Biochemist: Our target is small ribosomal subunit protein bS16, from the Microgenomates group, and the binder is an antibody Fv.

The target sequence: MVRIRLARLGKRNDPFYRIVAIEKHKKNKGKFLEIIGHWFPKTGETKIDKKLYEKWLSQGAKPSEKVIQLIG

The starting Fv: VH: EVQLVQSGAEVKKPGASVKVSCKASGYTFRYFVMHWVRQAPGQGLEWIGGIDPSYGVPFYRRKFQGRVTMTADTSTSTVYMELSSLRSEDTAVYYCARDAGIGTEFLYWGQGTLVTVSS VL: DVQVTQSPSSLSASVGDRVTITCRSSESVTDDDGDDALSWYLHKPGKAPQLLIYEASNRASGVPDRFSGSGSGTDFTLTISSLQPEDFATYYCQQYLDAPYTFGQGTKVEIK

Predicted complex (target, then binder):
């Protein structure tokens, strides 16, 4: 099952995130499938490629609650 | 097929700067974070920092903050690391390494660039 | 910052020996999904480091099955079940849960 979720970079007290499509139950390399956008919590900057997001939704991907909130 | 090709060895004087390049091929450049790791003679591996080429934002180990600058050029699929105010302790082999795209393991490595800082 | 400490700093062993290297982090490197953000590398002079193990226990593609990783949280082990002549090298663990992505100090494995 493919999910759309946040992936943290940086320090936990100064994080920034990618928004990624990723295979939840894949046991091999655990690789992400695609970058859909990013979110910088301290600035509030959010960028989401809505065409990529809709593509993955149409293929059955399940977004996290936080991703749904960021899409607005 | 993934290749990371670094610029050649450098010899520098103390106080100078060095800029090392890492040209990537065989994958979608913007998808993966590029990291820099060094090894001084007789020492272990030391992570310097990384850059996400998707939006050009670097993050550095604190001890290098203020002396290191990492940039990415998406038109040439090349990452650069510049280290200023060089000291003899900066003599090392410098590696670029690509992660798996979410701040994870370093699967692909450049060949290394020897930077020698001597009087 | 998360500190990572390896033991031993060096060892000598014969071809065919079982070799065990340990890695201890100063705090848990388990992420929110329950995966351990811990990798192992092999490094020989004049060559780039080579990834052996990621997520504590997953072998990277092309790595022989004599290499295995185990452990969780703060305590991790790399095992070489039957040491081969090409395995003498320096081995490093690395945590990648939280930047800076720190390496252990290394373990030099020498063949008697």
């Amino acid at each position: 099952m493919v999910r759309i979720r946040l992936a943290r970079l940086g320090k936990r007290n100064d994080p920034f995130y990618r928004i990624v499509a990723i295979e939840k139950h894949k046991k091999n390399k655990g690789k992400f499938l695609e970058i859909i956008g990013h979110w910088f919590p301290k600035t509030g900057e959010t960028k989401i490629d809505k065409k990529l997001y809709e593509k993955w939704l149409s293929q059955g991907a399940k977004p996290s609650e936080k991703v749904i909130q960021l899409i607005g | 097929e993934v290749q990371l090709v670094q610029s050649g060895a450098e010899v520098k004087k103390p106080g100078a700067s060095v800029k090392v390049s890492c040209k990537a091929s065989g994958y979608t450049f913007r998808y993966f974070v590029m990291h820099w790791v060094r090894q001084a003679p007789g020492q272990g591996l030391e992570w310097i920092g990384g850059i996400d080429p998707s939006y050009g934002v670097p993050f550095y180990r604190r001890k290098f903050q203020g002396r290191v600058t990492m940039t990415a050029d998406t038109s040439t699929s090349t990452v650069y690391m510049e280290l200023s105010s060089l000291r003899s302790e900066d003599t090392a082999v410098y590696y670029c390494a690509r992660d798996a795209g979410i701040g994870t393991e370093f699967l692909y490595w450049g060949q290394g660039t020897l930077v020698t800082v001597s009087s | 910052d998360v500190q990572v400490t390896q033991s031993p700093s060096s060892l000598s062993a014969s071809v065919g020996d079982r070799v065990t290297i340990t890695c201890r982090s100063s705090e848990s490197v388990t992420d929110d999904d329950g995966d351990d953000a811990l990798s192992w590398y092999l490094h020989k002079p004049g060559k780039a480091p080579q990834l052996l193990i990621y997520e504590a226990s997953n072998r990277a593609s092309g790595v022989p099955d004599r290499f295995s990783g185990s452990g969780s949280g703060t305590d991790f082990t790399l095992t070489i079940s039957s040491l081969q002549p090409e395995d003498f090298a320096t081995y490093y663990c690395q945590q990648y849960l939280d930047a800076p992505y720190t390496f252990g100090q290394g373990t030099k494995v020498e063949i008697k």

HC and LC mark the antibody's heavy and light chains, each numbered sequentially. Where is the site?

Structural biologist: Mostly on strands and loops. It includes the target's R8 to R12 stretch, along with R18, K29, F32, H38 and F40. Every structure and outcome here is computed, with effects judged from predicted interfaces rather than measured.

Biochemist: The first candidate is LC P100L, in CDR-L3, where the proline grazes target K11. What happens?

Structural biologist: The modelled interaction gets weaker, with no reliable pose. The proline may help shape the loop. The starting design remains the incumbent, the best so far, on which candidates are built.

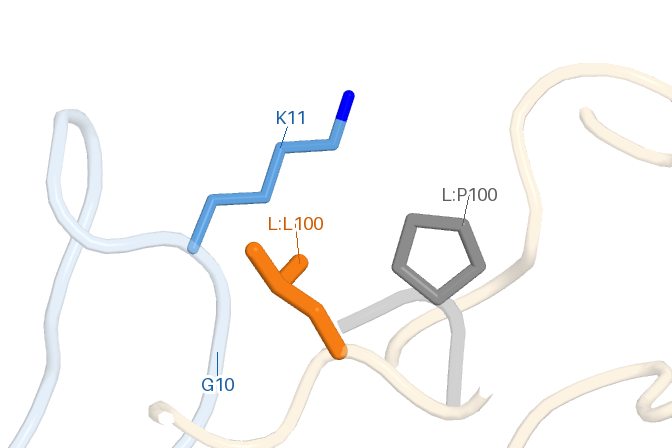
LC P100L laid onto the earlier pose near target G10 and K11, with the old side chain gray, the new one orange and target residues blue. These views use one predicted model apiece and draw its polar contacts as dashes; the discussion ignores those that don't recur across predictions.

Biochemist: And LC Y54F/L97V? Framework Y54 brushes target N28 and K29, while the backbone of L97, in CDR-L3, hydrogen-bonds to target R8.

Structural biologist: Predicted strength is about the same, so neither mutation is kept. Valine preserves the backbone bond, which needs no leucine side chain. LC F54 has no lasting contact, and LC E55 gains a salt bridge to target K29.

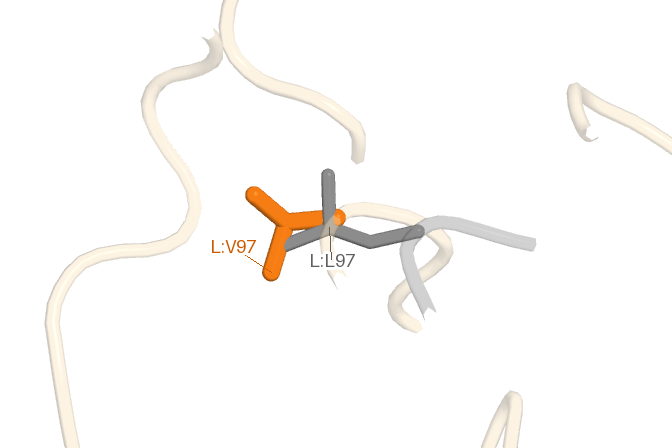
LC L97V, with no target residue close enough to draw.

Biochemist: In CDR-H1, HC Y31 rests against target F32 and I35, and its backbone bonds to target R18. What about HC Y31E?

Structural biologist: That weakens the modelled interaction and leaves the pose uncertain. A negative charge may be unwelcome so near target E34.

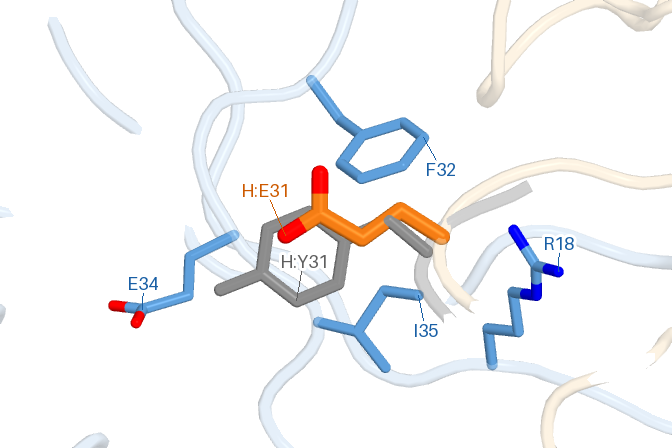
HC Y31E with target R18, F32, E34 and I35.

Biochemist: LC D98, in CDR-L3, forms salt bridges with target R8 and R12, lies against K11 and R12, and bonds to R12's backbone. How does LC D98Q fare?

Structural biologist: The modelled interaction is weaker, and no dependable pose emerges. Glutamine can hydrogen-bond but cannot form salt bridges, so the charge probably matters.

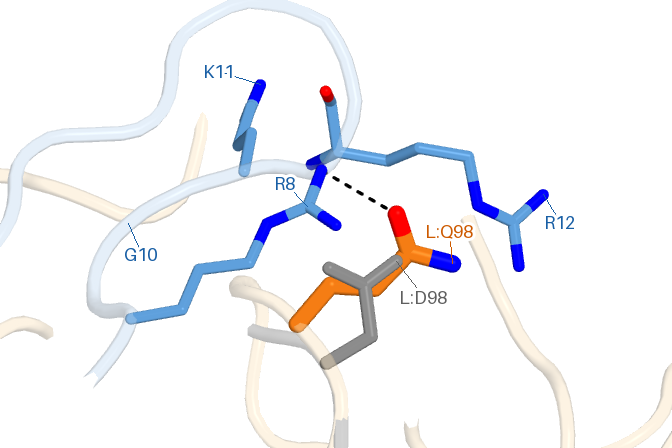
LC D98Q with target R8, K11 and R12.

Biochemist: Next is HC V33Q/G101E. V33, in CDR-H1, contacts target L9, and G101, in CDR-H3, just reaches target F32.

Structural biologist: The modelled interaction gets far weaker, with no trustworthy placement. A polar group beside leucine or crowding where the glycine sits could each hurt, but this pair cannot separate them.

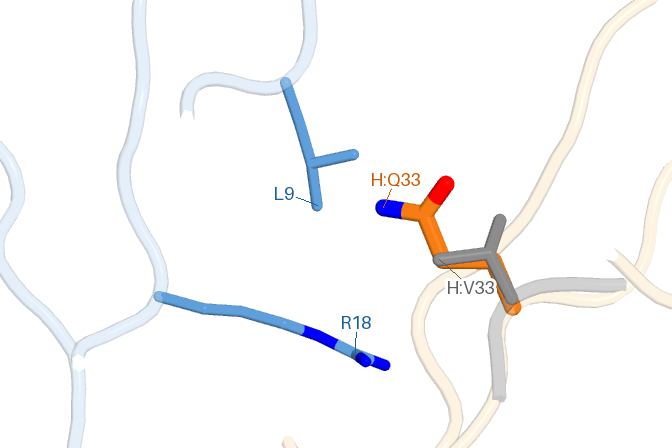
HC V33Q laid onto the earlier pose, with target L9 and R18.

Biochemist: What of HC Y55F/A100F? Y55, in CDR-H2, leans on target H38, while A100, in CDR-H3, has no consistent partner.

Structural biologist: The modelled interaction holds level, and the incumbent stays. HC F55 meets target G37 and H38, and HC F100 reaches target K29. The tyrosine hydroxyl seems dispensable here.

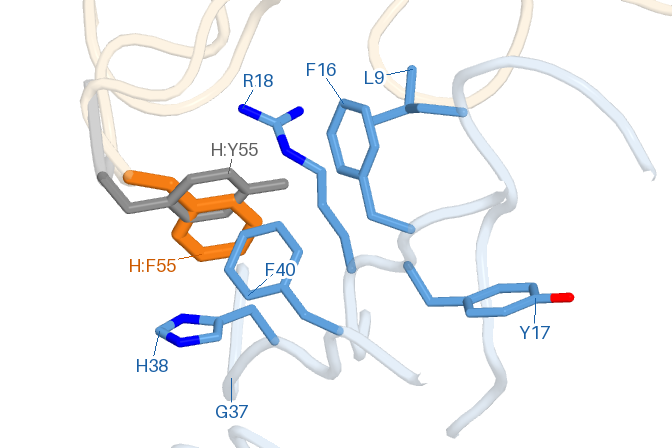
HC Y55F with target residues including G37, H38 and F40.

Biochemist: And HC F32D/V33L? In CDR-H1, the antibody's F32 lightly touches the target's R18 and F32, and V33 sits against target L9.

Structural biologist: Together they weaken the modelled interaction, and the pose is unresolved. Losing the ring might unsettle the loop, or leucine might be too large.

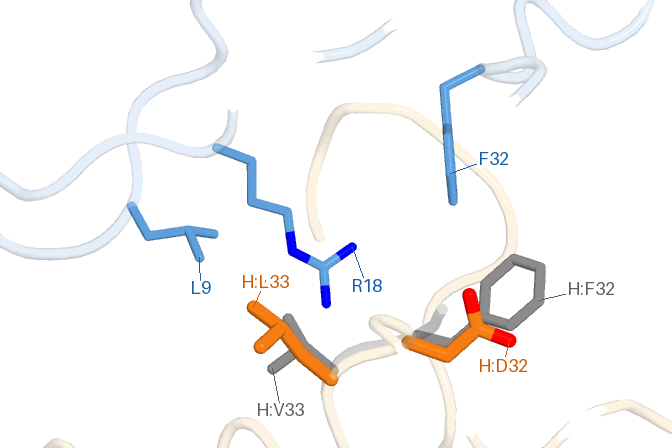
HC F32D/V33L laid onto the earlier pose, with target L9, R18 and F32.

Biochemist: Suppose HC Y55L comes with LC D33E. The tyrosine contacts target H38, and the CDR-L1 aspartate forms a salt bridge with target R5.

Structural biologist: Predicted strength hardly moves, so both are set aside. HC L55 touches target H38 and F40, and HC S54 gains a hydrogen bond to that histidine. However, LC E33 only skims target K24, and LC L97 loses its bond to target R8. Gains and losses may cancel.

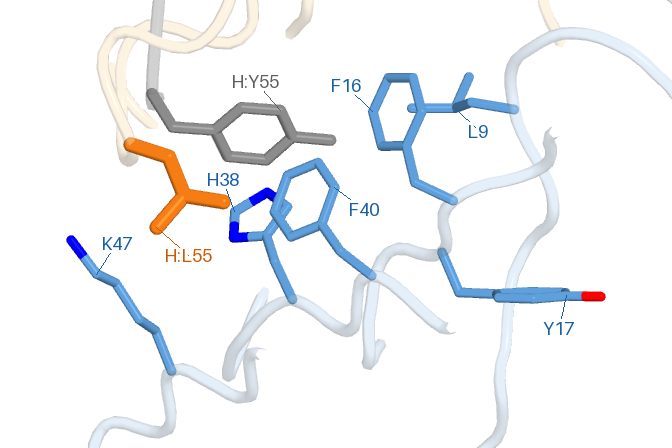
HC Y55L with target residues including H38, F40 and K47.

Biochemist: HC V57, in CDR-H2, lies against target F40. What does HC V57W do?

Structural biologist: It leaves the modelled interaction essentially unchanged and is not adopted. Tryptophan spans target F16 and F40, while HC Y55 bonds to target E45 and meets K47. There seems to be room, though the contacts don't explain the lack of benefit.

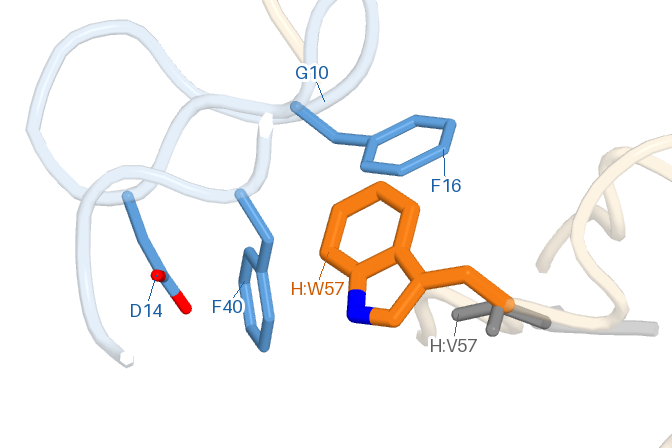
HC V57W with target G10, D14, F16 and F40.

Biochemist: HC Y31P/Y55M replaces two tyrosines, the first on target F32 and I35, the second on target H38. What follows?

Structural biologist: No real change in predicted strength, so the incumbent stands. Proline retains the packing and the backbone bond to target R18, and methionine contacts target H38 and F40. Apparently neither aromatic ring is essential.

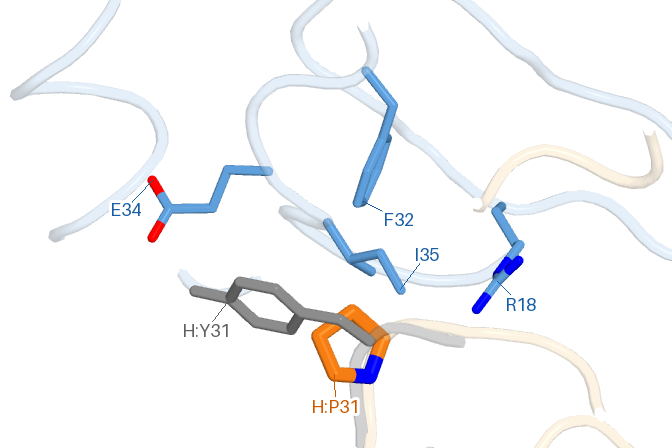
HC Y31P with target R18, F32, E34 and I35.

Biochemist: What about LC D98K, at the aspartate bridging target R8 and R12?

Structural biologist: The modelled interaction becomes much weaker, without a credible pose. Lysine probably turns attraction into repulsion.

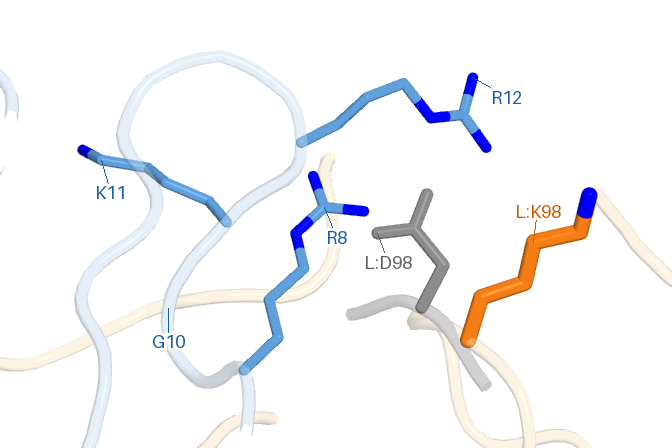
LC D98K with target R8, K11 and R12.

Biochemist: And LC D98R, replacing that same bridging aspartate?

Structural biologist: Again the modelled interaction is far weaker and the pose unsettled. Both positive residues do worse than neutral glutamine, which suggests that this basic patch selects for charge.

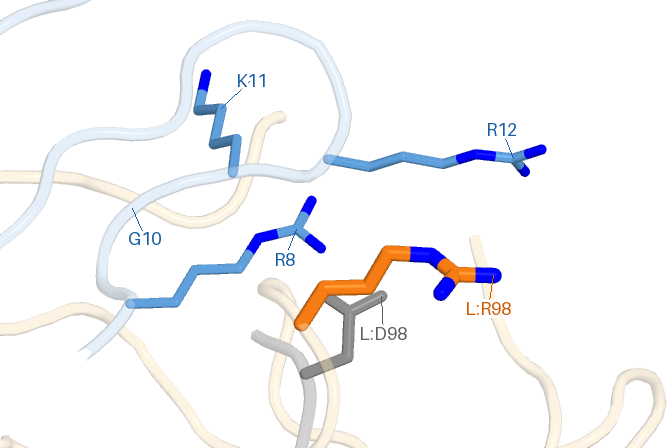
LC D98R with target R8, K11 and R12.

Biochemist: How does HC V33M do alone, at the valine touching target L9?

Structural biologist: It gives a weaker modelled interaction, with no firm pose. Methionine is also hydrophobic, so size or shape is the likelier problem. That fits the candidates carrying glutamine and leucine here.

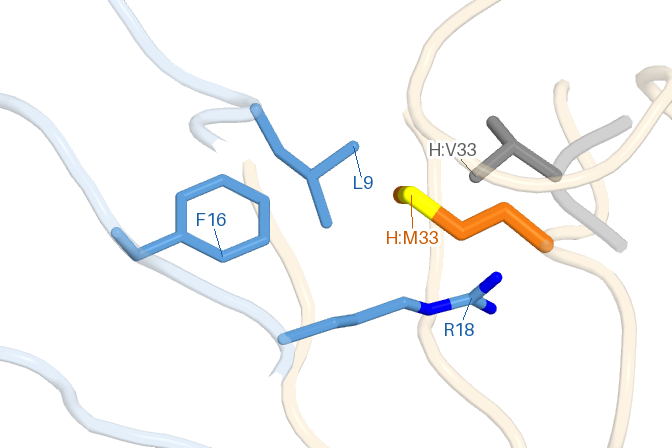
HC V33M with target L9, F16 and R18.

Biochemist: Then HC Y31H, at the tyrosine that rests on target F32 and I35 and bonds to R18?

Structural biologist: The modelled interaction gets stronger, making this the incumbent. Histidine keeps the backbone bond and lies against target F32 and E34. HC V33 now contacts target R18, HC D52 hydrogen-bonds to target H38, and HC Y55 meets target K47. A smaller polar ring may suit target E34, which glutamate would repel and to which proline offers little.

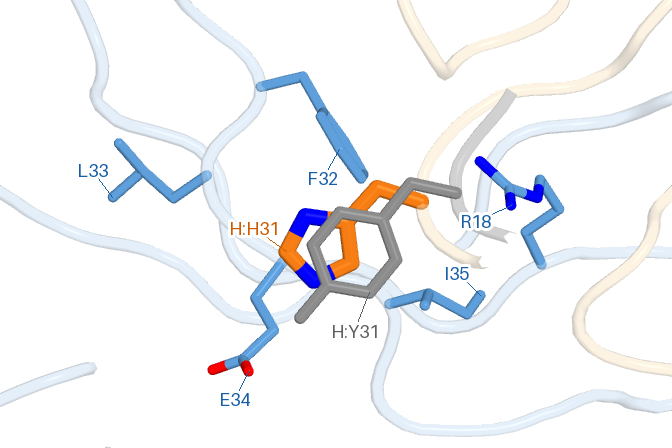
HC Y31H with target R18, F32, E34 and I35.

Biochemist: On that background, what about LC E27R/D35E, in CDR-L1? E27 has a salt bridge to target R12, and D35 contacts target K29.

Structural biologist: The modelled interaction weakens. LC R27 puts a positive charge near target R12, a plausible cost, and LC E35 merely grazes target K27. HC I102 gains contact with target I22, but heavy-chain links to target R18, E34 and H38 are lost. Neither mutation can be blamed alone.

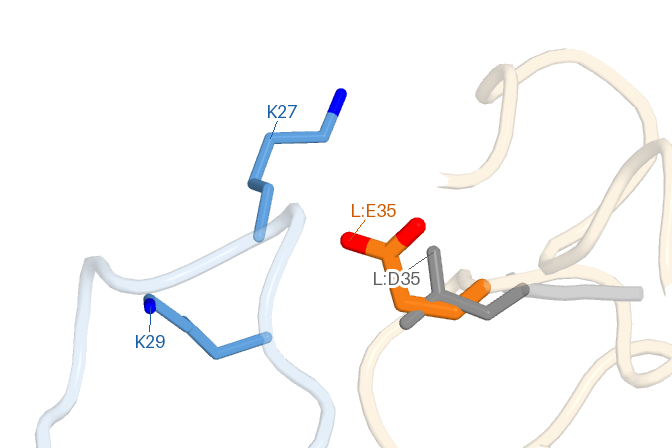
LC D35E with target K27 and K29.

Biochemist: And HC V57K/T104P? V57 sits on target F40, while T104, in CDR-H3, brushes target K29.

Structural biologist: The modelled interaction gets far stronger, and both join HC Y31H in the incumbent. Lysine still contacts target F40, and proline settles against target L9. HC R30 loses a backbone bond to target R18, and HC I102 leaves target A7. Proline may stiffen the loop while lysine's hydrocarbon stretch stands in for valine, but their separate contributions are unknown.

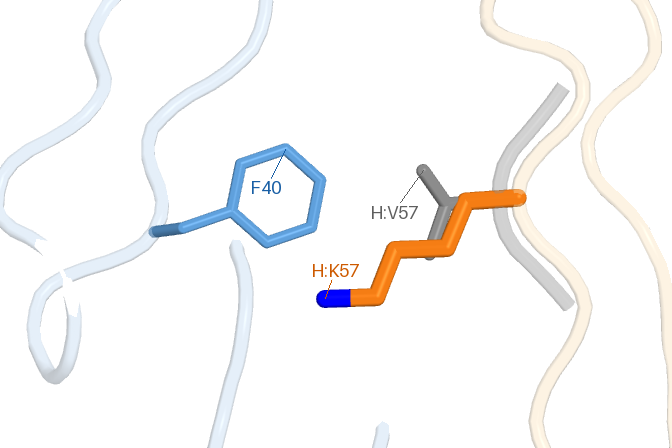
HC V57K with target F40.

Biochemist: Next comes HC R30L/A100G. R30, in CDR-H1, now has a salt bridge to target E34, and A100 skims target F32.

Structural biologist: This makes the modelled interaction weaker. The pose shifts, with HC L30 just reaching target H38 and HC G100 still skimming target F32. HC H31 loses target R18, F32 and E34, moving with HC F32 onto target I35. The salt bridge may help hold CDR-H1 in register, though glycine's flexibility could also matter.

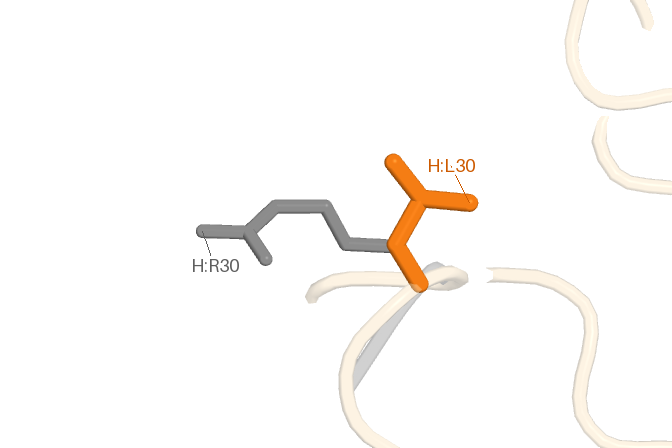
HC R30L with the old binder laid onto the new pose and no target residue close enough to draw.

Biochemist: What about LC A99L/Y101V, in CDR-L3? Both residues hydrogen-bond to the backbone of target G10, A99 through its own backbone, and A99 nestles against target G10 and K11.

Structural biologist: The modelled interaction weakens sharply. Both bonds disappear: leucine lies against target L9 and G10, and valine has no stable contact. HC F59 also leaves target G10 and HC R30 loses its salt bridge, though HC I102 gains target K29. Close approach to this glycine probably depends on the small alanine, the tyrosine's reach, or both.

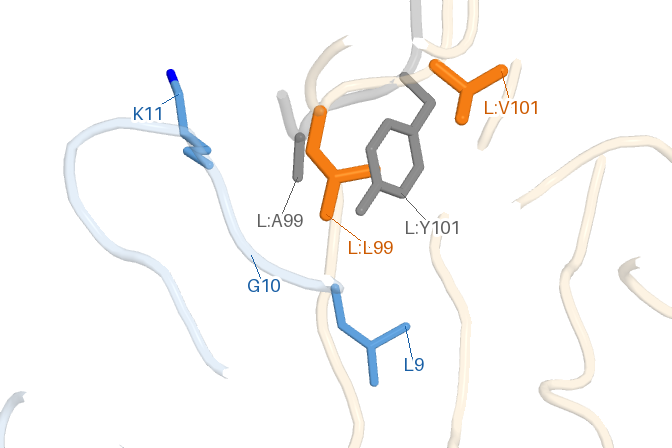
LC A99L/Y101V with target L9, G10 and K11.

Biochemist: Which design is best overall?

Structural biologist: The one carrying HC Y31H/V57K/T104P, with the light chain unchanged. Its modelled interaction is far stronger than the starting design's, and its interface is confidently predicted.

Its sequence: VH: EVQLVQSGAEVKKPGASVKVSCKASGYTFRHFVMHWVRQAPGQGLEWIGGIDPSYGKPFYRRKFQGRVTMTADTSTSTVYMELSSLRSEDTAVYYCARDAGIGPEFLYWGQGTLVTVSS VL: DVQVTQSPSSLSASVGDRVTITCRSSESVTDDDGDDALSWYLHKPGKAPQLLIYEASNRASGVPDRFSGSGSGTDFTLTISSLQPEDFATYYCQQYLDAPYTFGQGTKVEIK

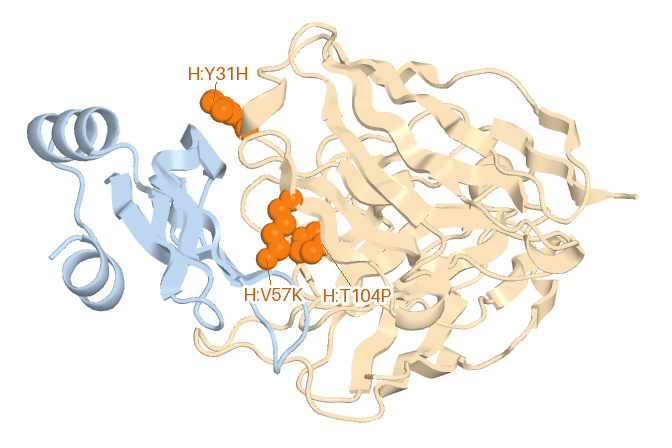
The final complex, with the target pale blue, the binder pale orange and the HC Y31H/V57K/T104P side chains as orange spheres.

Biochemist: So what does this target want from a binder?

Structural biologist: The predictions favor acidic light-chain residues facing its basic ones. The clearest case is LC D98 with target R8 and R12, while LC E27, D31 and D33 add salt bridges among target R12, K29 and R5. They also favor keeping small LC A99 and hydrogen-bonding LC Y101 at target G10, with proline between them.

On the heavy chain, they favor histidine at 31 beside target F32 and E34, compact valine at 33, and the pairing of lysine at 57 on target F40 with proline at 104 on target L9. HC R30 and D52 supply salt bridges to target E34 and R18, and HC position 55 appears to accept several hydrophobic side chains.

They argue against neutral or positive replacements for LC D98, glutamate at HC position 31, and longer side chains at HC position 33.